Scientist: The target is a NEW3 domain-containing protein from Alcanivorax.

Target sequence: MAKSGSEVRKLFVTLSQTGTPLPGNEAPVSEGLSLAVRFLVNDRPINPVSLTQGQDFTAQVTVTNTGSRLLEDVALTQILPSGWQLTSSRLDGSASNNEKVTYQDLRDDRVMHYFDLKPGSNNALTLSVDLNASFAGRFYLPAWTVEAMYDGRRQARSKGQWVEVKK

Starting nanobody, numbered sequentially along the chain: EVQLVESGGGLVQAGGSLRLSCAASGSTSSTYSQRWYRQAPGKQRELVASITSGGRAKYVDSVKGRFTISRDNAENTLYLQMNSLKPEDTAVYYCWDLRKGPLLKSYWGQGTQVTVSS

Predicted starting complex, target first:
Amino acid sequence: MAKSGSEVRKLFVTLSQTGTPLPGNEAPVSEGLSLAVRFLVNDRPINPVSLTQGQDFTAQVTVTNTGSRLLEDVALTQILPSGWQLTSSRLDGSASNNEKVTYQDLRDDRVMHYFDLKPGSNNALTLSVDLNASFAGRFYLPAWTVEAMYDGRRQARSKGQWVEVKK
Amino acid sequence: EVQLVESGGGLVQAGGSLRLSCAASGSTSSTYSQRWYRQAPGKQRELVASITSGGRAKYVDSVKGRFTISRDNAENTLYLQMNSLKPEDTAVYYCWDLRKGPLLKSYWGQGTQVTVSS
Repeated sequence: MAKSGSEVRKLFVTLSQTGTPLPGNEAPVSEGLSLAVRFLVNDRPINPVSLTQGQDFTAQVTVTNTGSRLLEDVALTQILPSGWQLTSSRLDGSASNNEKVTYQDLRDDRVMHYFDLKPGSNNALTLSVDLNASFAGRFYLPAWTVEAMYDGRRQARSKGQWVEVKK
Repeated sequence: EVQLVESGGGLVQAGGSLRLSCAASGSTSSTYSQRWYRQAPGKQRELVASITSGGRAKYVDSVKGRFTISRDNAENTLYLQMNSLKPEDTAVYYCWDLRKGPLLKSYWGQGTQVTVSS
């Protein structure tokens, strides 16, 4: 059996599981919200499939309300692979009168942001989290999700992928 | 505004031990994550260890089993216990603290010298 995960070994094999979704279970979704994810080094897009240990980079997320009504308490959830660590966060090119991030909920493996979001691309919210590829290994980056807390039909999520931090 | 002050560095023979401390002051915001970094002469600064507010510790391979990161929440102090020191551990050690707020913000200490003689 082929290896799976970052630290598997020897034979035909045990799959180690955590509280995160299994690879491939996270199809992209866009219903009333859209979510765009880019990873940047020195403001240039990169693919995080392979990073050198110690590399600083940014995950830039843009959330757009593609419906027609204000959405209150939109939640963005970013689960981080265990080889990456946060260094900071910031708003990029903020929408003028939109409410900015009103609350962060920070846990060991994830960052959650809450905000209100007016309809239209002129009101899209761009949030950047600055990251470091801190620990070598191969990790699953799960889909990041955004959903409206008061309107359960409004959601979007990215596609998950395997990533590696090389020594 | 958070200020971080490291102490506990010094000269030690290979195989010896040191305990670094990093005292934080100047803010009521809570910590999300703390780290020790080190920078040897002529090298880039590198991560050594990290600990989250929940107590989960991680280490780079070169120090696993020899170094222990910990924190004392009551004293607002981060520690690095360094055992079985090697000459390649010689560096300036920096503490780093990522604080919660409307957005996350990081702070650096000034550094403390650790020198390991063979």

Colleague: Every structure and binding outcome here is a computed prediction rather than a measurement.

Scientist: Does the design with Pro102Gly and Leu103Pro, in the binder's CDR3, gain or lose affinity for the target?

Colleague: It loses a great deal of predicted affinity. Binder Leu103 rests against target Ser89 and Arg90, while binder Pro102 only grazes target Val101 and Gln104. The variant has no reliable placement. Glycine adds flexibility and proline restricts the backbone, so either might distort the loop.

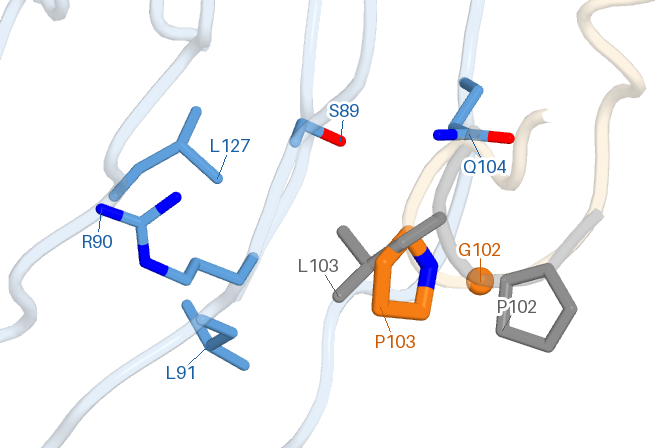
Leu103Pro and Pro102Gly near target Ser89, Arg90 and Gln104, with old side chains gray, new ones orange and target residues blue. Dashes in these pictures mark polar contacts in a single prediction; the discussion ignores those that don't recur across predictions.

Scientist: Is binding better after Ser50Ile in CDR2 and Trp96His in CDR3?

Colleague: No, it is predicted to be worse. Binder Ser50 hydrogen-bonds to target Gln85, and binder Trp96 lies against target Thr87. Isoleucine cannot make that side-chain bond, and histidine offers a smaller surface. The new pose is uncertain, and either replacement could be responsible.

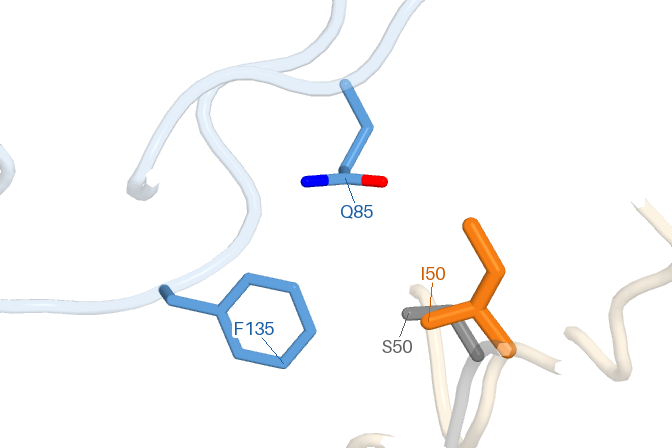
Ser50Ile with target Gln85 and Phe135.

Scientist: Would you expect Tyr32Ile, in CDR1, to loosen the binder's hold?

Colleague: Yes, the predicted hold loosens. Binder Tyr32 touches target Leu86, Leu106 and Arg107, and hydrogen-bonds to the backbone of that arginine. With isoleucine, no dependable pose emerges. It probably lacks the ring's reach, and it has no hydroxyl.

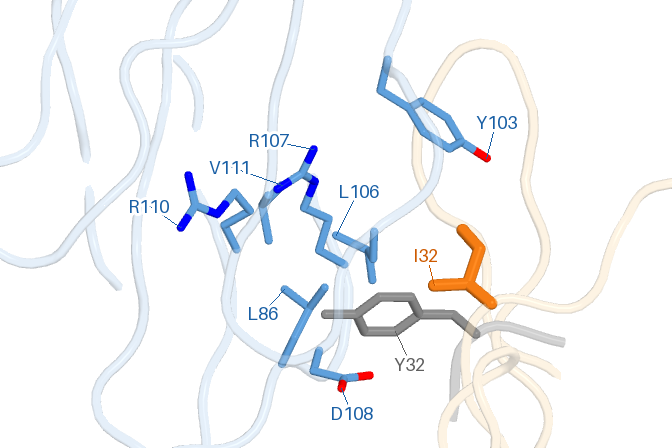
Tyr32Ile with target Leu86, Leu106 and Arg107.

Scientist: How do Lys100Asp and Pro102Leu, both in CDR3, change binding?

Colleague: They erode predicted binding severely. Binder Lys100 leans on target Leu106, whereas binder Pro102 contributes little contact. Aspartate shortens the side chain and reverses its charge, which may suit a leucine neighbor poorly. With an unresolved pose and paired replacements, that remains a guess.

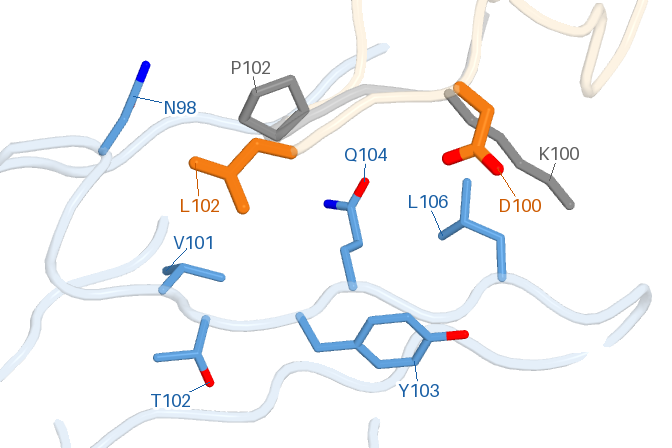
Pro102Leu and Lys100Asp with target Asn98, Val101, Gln104 and Leu106.

Scientist: Is Pro102Leu with Leu104Phe, also in CDR3, a gain or a loss?

Colleague: A predicted gain, and this becomes the running best. Binder Leu104 touches target Leu86, Ser88 and Leu106, with a backbone hydrogen bond to Ser89. Phenylalanine keeps these, adds a backbone-to-backbone bond with target Ser89, and reaches target Gln104, Asp105, Val111 and His113. The ring seems to fill this site more fully.

Binder Leu102 now meets target Asn98. Binder Leu103 gains target Asn98 and Val101, plus a backbone hydrogen bond to target Gln104. In exchange, binder Tyr32 loses target Leu86 and its bond to Arg107, and binder Leu98 loses target Thr87. The credit belongs to the pair.

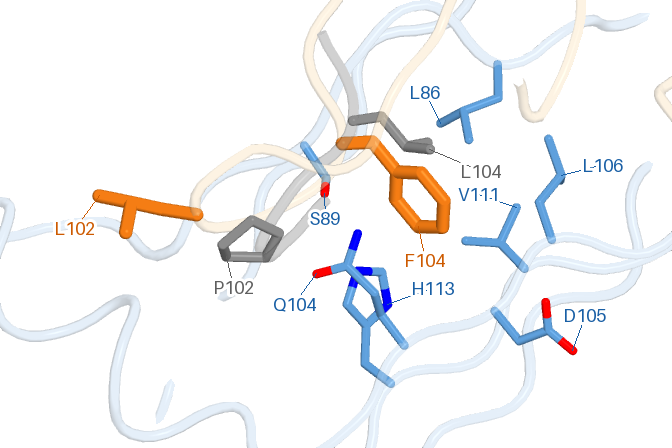
Leu104Phe and Pro102Leu with target Leu86, Ser89, Leu106, Val111 and His113.

Scientist: Does adding Tyr59Met in CDR2 and Phe104Tyr gain or lose affinity against the running best?

Colleague: It loses predicted affinity heavily. Binder Tyr59 only brushes target Phe135, while binder Phe104 is closely surrounded. The variant cannot be placed with confidence. An added hydroxyl might fit poorly among target Leu86, Leu106 and Val111, though the methionine cannot be excluded.

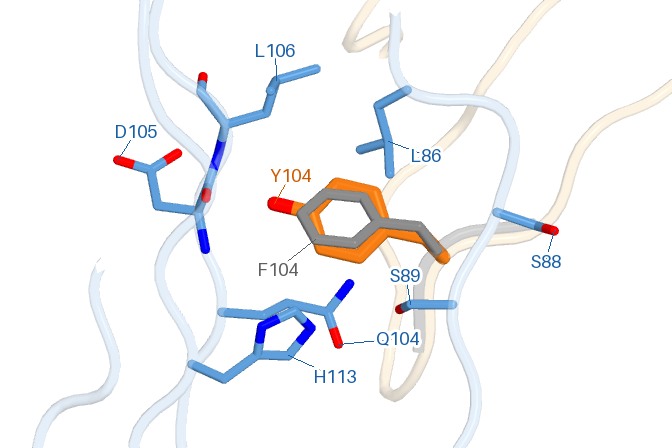
Phe104Tyr, laid onto the earlier design's pose, with target Leu86, Ser89, Leu106 and His113.

Scientist: Is binding better after Lys58Arg in CDR2, or not?

Colleague: Better, by prediction, so Arg58 joins the running best. Both lysine and arginine hydrogen-bond to the backbone of target Ser82 and lie against target Phe135. The unchanged contacts do not explain the gain, although arginine's flat, charged end may suit an aromatic neighbor.

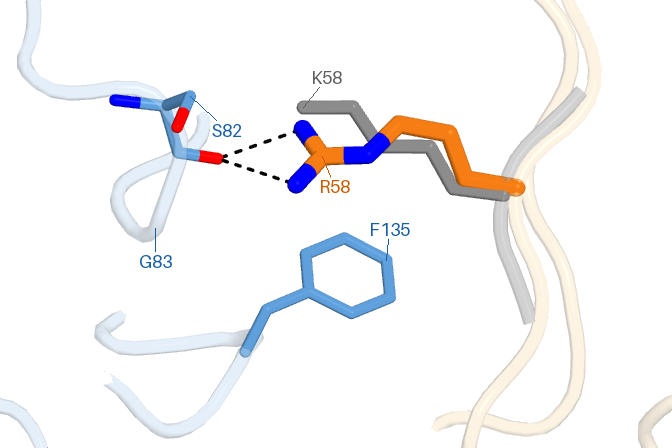
Lys58Arg with target Ser82, Gly83 and Phe135.

Scientist: With Arg58 in place, would you expect Tyr59Met and Phe104Tyr to loosen the hold?

Colleague: Yes, the modelled hold loosens greatly. Again no trustworthy pose replaces the one in which binder Phe104 nestles among target Leu86, Leu106 and Val111. The arginine does not rescue this pair.

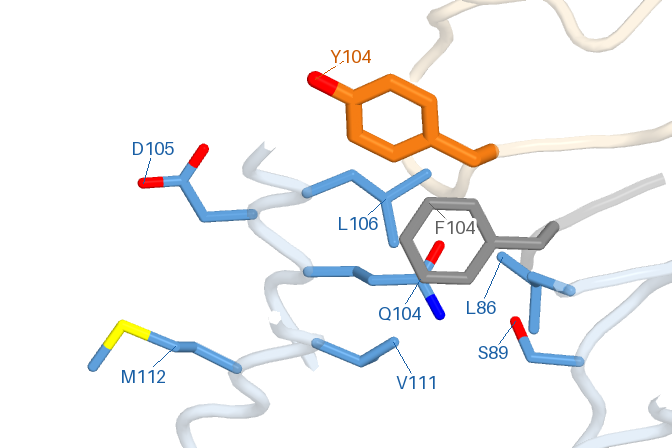
Phe104Tyr with target Leu86, Ser89, Leu106 and Val111.

Scientist: How do Tyr59Met and Leu102Ser change binding?

Colleague: They boost predicted binding, and both enter the running best. Binder Met59 skims target Phe135, as the tyrosine does. Binder Ser102 keeps leucine's contact with target Asn98 and adds a hydrogen bond, a natural match of hydroxyl and amide. That may explain the gain, though it is not isolated. Since Met59 is tolerated here, Phe104Tyr looks the likelier cause of the losses when those two are paired.

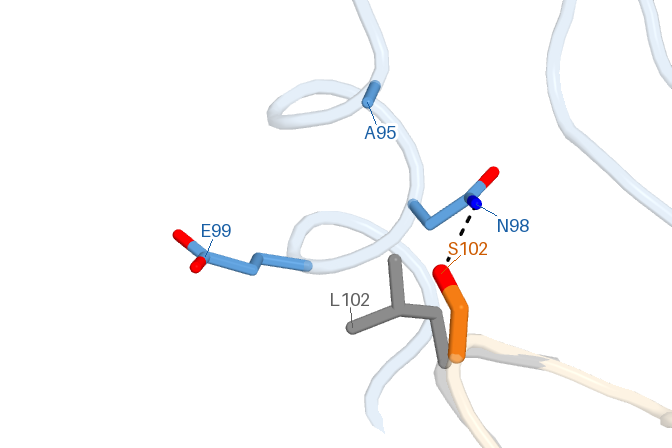
Leu102Ser with target Ala95, Asn98 and Glu99.

Scientist: Is Arg58Thr with Leu103Trp a gain or a loss?

Colleague: A large predicted loss, with no convincing pose. Threonine may be too short to follow binder Arg58 to target Ser82 and Phe135. Tryptophan may be too bulky where binder Leu103 fits among target Ser89, Arg90, Asn98 and Val101. Their effects cannot be separated.

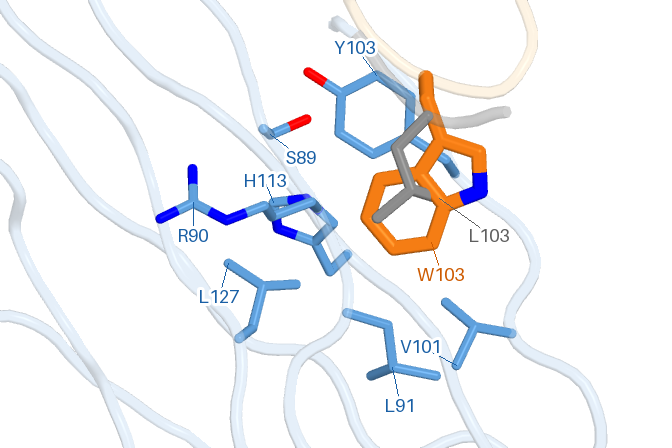
Leu103Trp with target Ser89, Arg90, Leu91 and Val101.

Scientist: Does Thr52Asn, in CDR2, gain or lose affinity?

Colleague: Neither; predicted affinity is about conserved, and the running best keeps threonine. Binder Thr52 both hydrogen-bonds to target Asp108 and sits snugly against it. Asparagine retains only the bond, suggesting that the polar link matters more than the close fit.

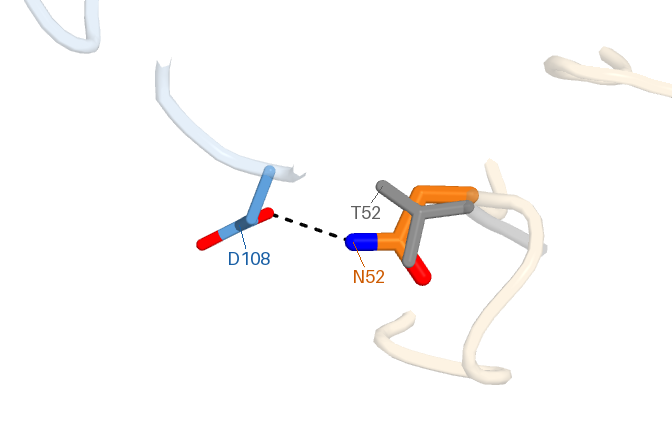
Thr52Asn with target Asp108.

Scientist: Is binding better after Phe104Leu alone?

Colleague: No, it is predicted to be far worse. Leucine retains target Leu86, Ser88 and Leu106 and the backbone bonds to Ser89, but gives up target Gln104, Asp105, Val111 and His113. Binder Ser102 and Leu103 also lose target Asn98. This isolates the phenylalanine's value, and suggests that it both fills its site and positions the neighboring loop.

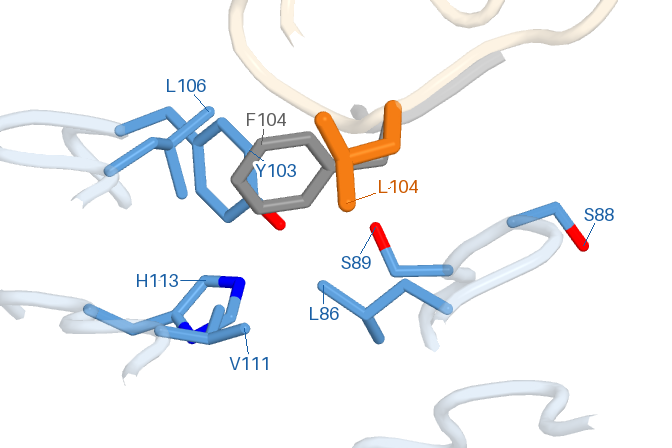
Phe104Leu with target Leu86, Leu106, Val111 and His113.

Scientist: Would you expect Lys100Arg and Phe104Trp to loosen the hold?

Colleague: Yes, markedly, in the prediction. Binder Lys100 by now only grazes target Gln104, while arginine settles against target Tyr103 and Gln104. Tryptophan adds hydrogen bonds to target Gln104 but misses Val111 and His113. Binder Ser102 loses its close fit with target Asn98, and binder Leu103 its backbone bond to target Gln104. The larger ring may shift the loop, though the arginine could contribute.

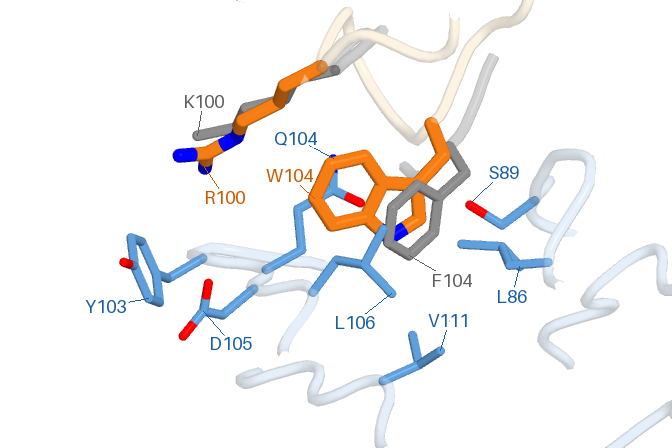
Phe104Trp and Lys100Arg with target Tyr103, Gln104, Leu106 and Val111.

Scientist: How do Arg56Tyr, in CDR2, and Leu103Phe change binding?

Colleague: They sharply erode predicted binding. Binder Arg56, salt-bridged to target Asp108 in the starting design, hardly reaches it in the running best, and tyrosine makes no lasting contact. Binder Phe103 gains target Leu91 but loses Asn98 and the backbone bond to Gln104. The backbones of binder Gly101 and Ser102 bond to target Gln104 instead, and the serine leaves target Asn98. That rearrangement may be the cost, but neither replacement is isolated.

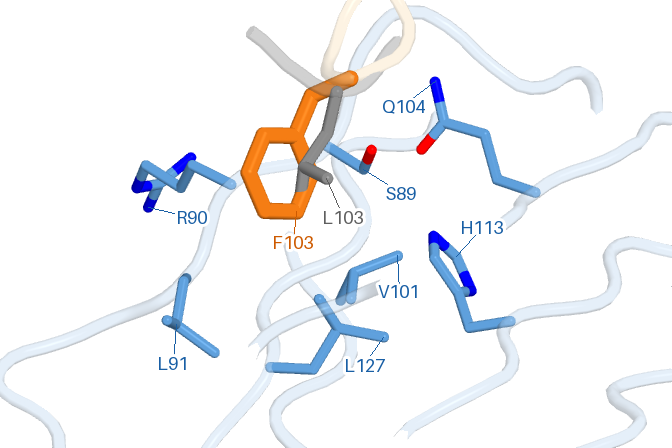
Leu103Phe with target Ser89, Arg90, Leu91 and Val101.

Scientist: Is Leu98Ile, in CDR3, a gain or a loss?

Colleague: A large predicted loss. Binder Leu98 rests against target Leu86, and the isoleucine design has no secure placement. The contacts do not explain so big an effect. Both side chains are hydrophobic and equal in size, so branching nearer the backbone may disturb the fit or the loop.

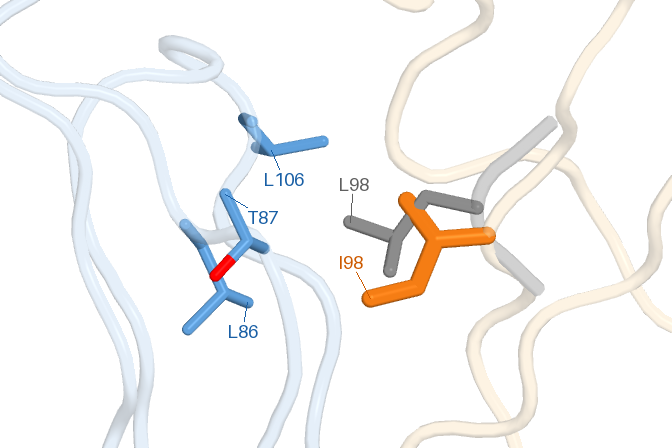
Leu98Ile with target Leu86, Thr87 and Leu106.

Scientist: Does Arg58Lys with Phe104Leu gain or lose affinity?

Colleague: It loses much of its predicted affinity, and its pose is undetermined. The replacements remove binder Arg58 from beside target Ser82 and Phe135, and the ring that reaches target Val111 and His113. The loss fits the single comparisons, which favor arginine and phenylalanine at these positions.

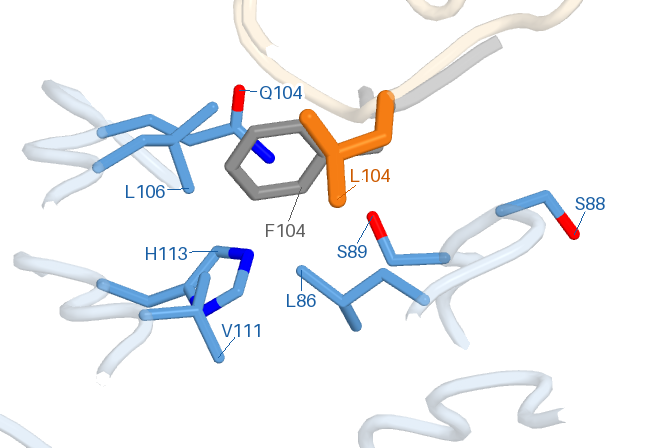
Phe104Leu with target Leu86, Ser88, Val111 and His113.

Scientist: Is binding better after Ser102Arg and Phe104Leu?

Colleague: No, the prediction is far worse. Binder Arg102 trades serine's link with target Asn98 for a hydrogen bond to the backbone of target Val101. Binder Leu104 lacks target Asp105, Val111 and His113, and binder Leu103 loses target Asn98, Val101 and its bond to Gln104. Binder Tyr32 regains target Leu86 and Arg107, and binder Leu98 regains target Thr87, apparently a return toward the starting arrangement. Phe104Leu is costly alone, so the arginine's share is unclear.

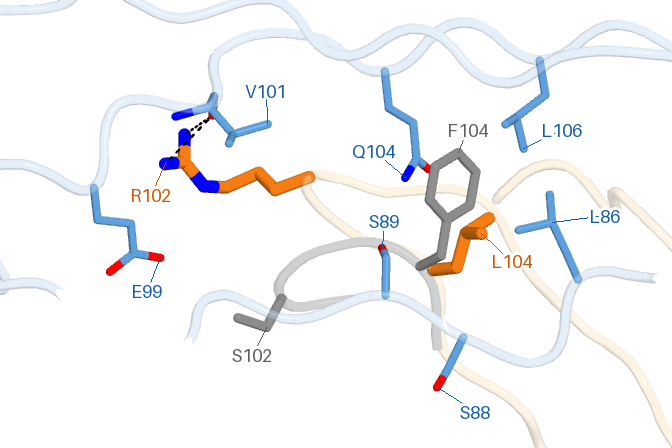
Phe104Leu and Ser102Arg with target Leu86, Ser89, Val101 and Gln104.

Scientist: Would you expect Tyr32Phe and Phe104Leu to loosen the hold?

Colleague: Yes, it is expected to loosen greatly, and no clear pose forms. In the running best, binder Tyr32 lies against target Asp105 and Leu106 without a hydrogen bond, so phenylalanine could plausibly serve. Losing the ring at binder position 104 may suffice to explain the result, leaving the hydroxyl's value unsettled.

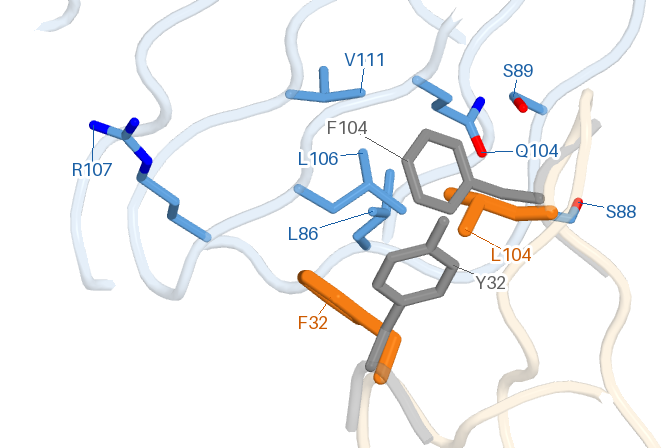
Phe104Leu and Tyr32Phe with target Leu86, Leu106, Arg107 and Val111.

Scientist: Which design is best overall?

Colleague: The one carrying Lys58Arg, Tyr59Met, Pro102Ser and Leu104Phe. Its predicted binding is far better than the starting design's, and its interface is modelled with confidence.

Final sequence: EVQLVESGGGLVQAGGSLRLSCAASGSTSSTYSQRWYRQAPGKQRELVASITSGGRARMVDSVKGRFTISRDNAENTLYLQMNSLKPEDTAVYYCWDLRKGSLFKSYWGQGTQVTVSS

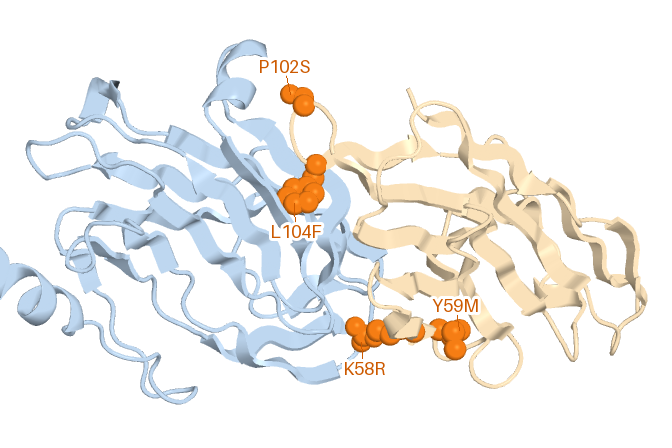
The whole final complex, with the target pale blue, the binder pale orange and side chains that differ from the start as orange spheres.

Scientist: What does this target want from a binder?

Colleague: The predictions favor a closely fitted CDR3. Phenylalanine at binder position 104 fills the site around target Leu86, Leu106, Val111 and His113 while its backbone bonds to Ser89. Beside it, they favor leucine at binder position 103, a small polar serine at 102 facing target Asn98, and leucine at 98 against target Leu86.

Elsewhere in the binder, they favor arginine at 58 for target Ser82 and Phe135, tyrosine at 32 near target Leu106, and threonine or asparagine at 52 for target Asp108. Binder position 59 accepts tyrosine or methionine. The modelled interface also retains binder Arg35 and Ser50 at target Gln85, binder Trp96 at target Thr87, binder Leu47 at target Phe135, and a salt bridge from binder Asp61 to target Lys167.

The predictions argue most directly against leucine at binder position 104 and isoleucine at 32 or 98. Tyrosine or tryptophan at 104, proline or aromatic rings at 103, and aspartate at 100 are also suspect, though each appears only alongside another replacement.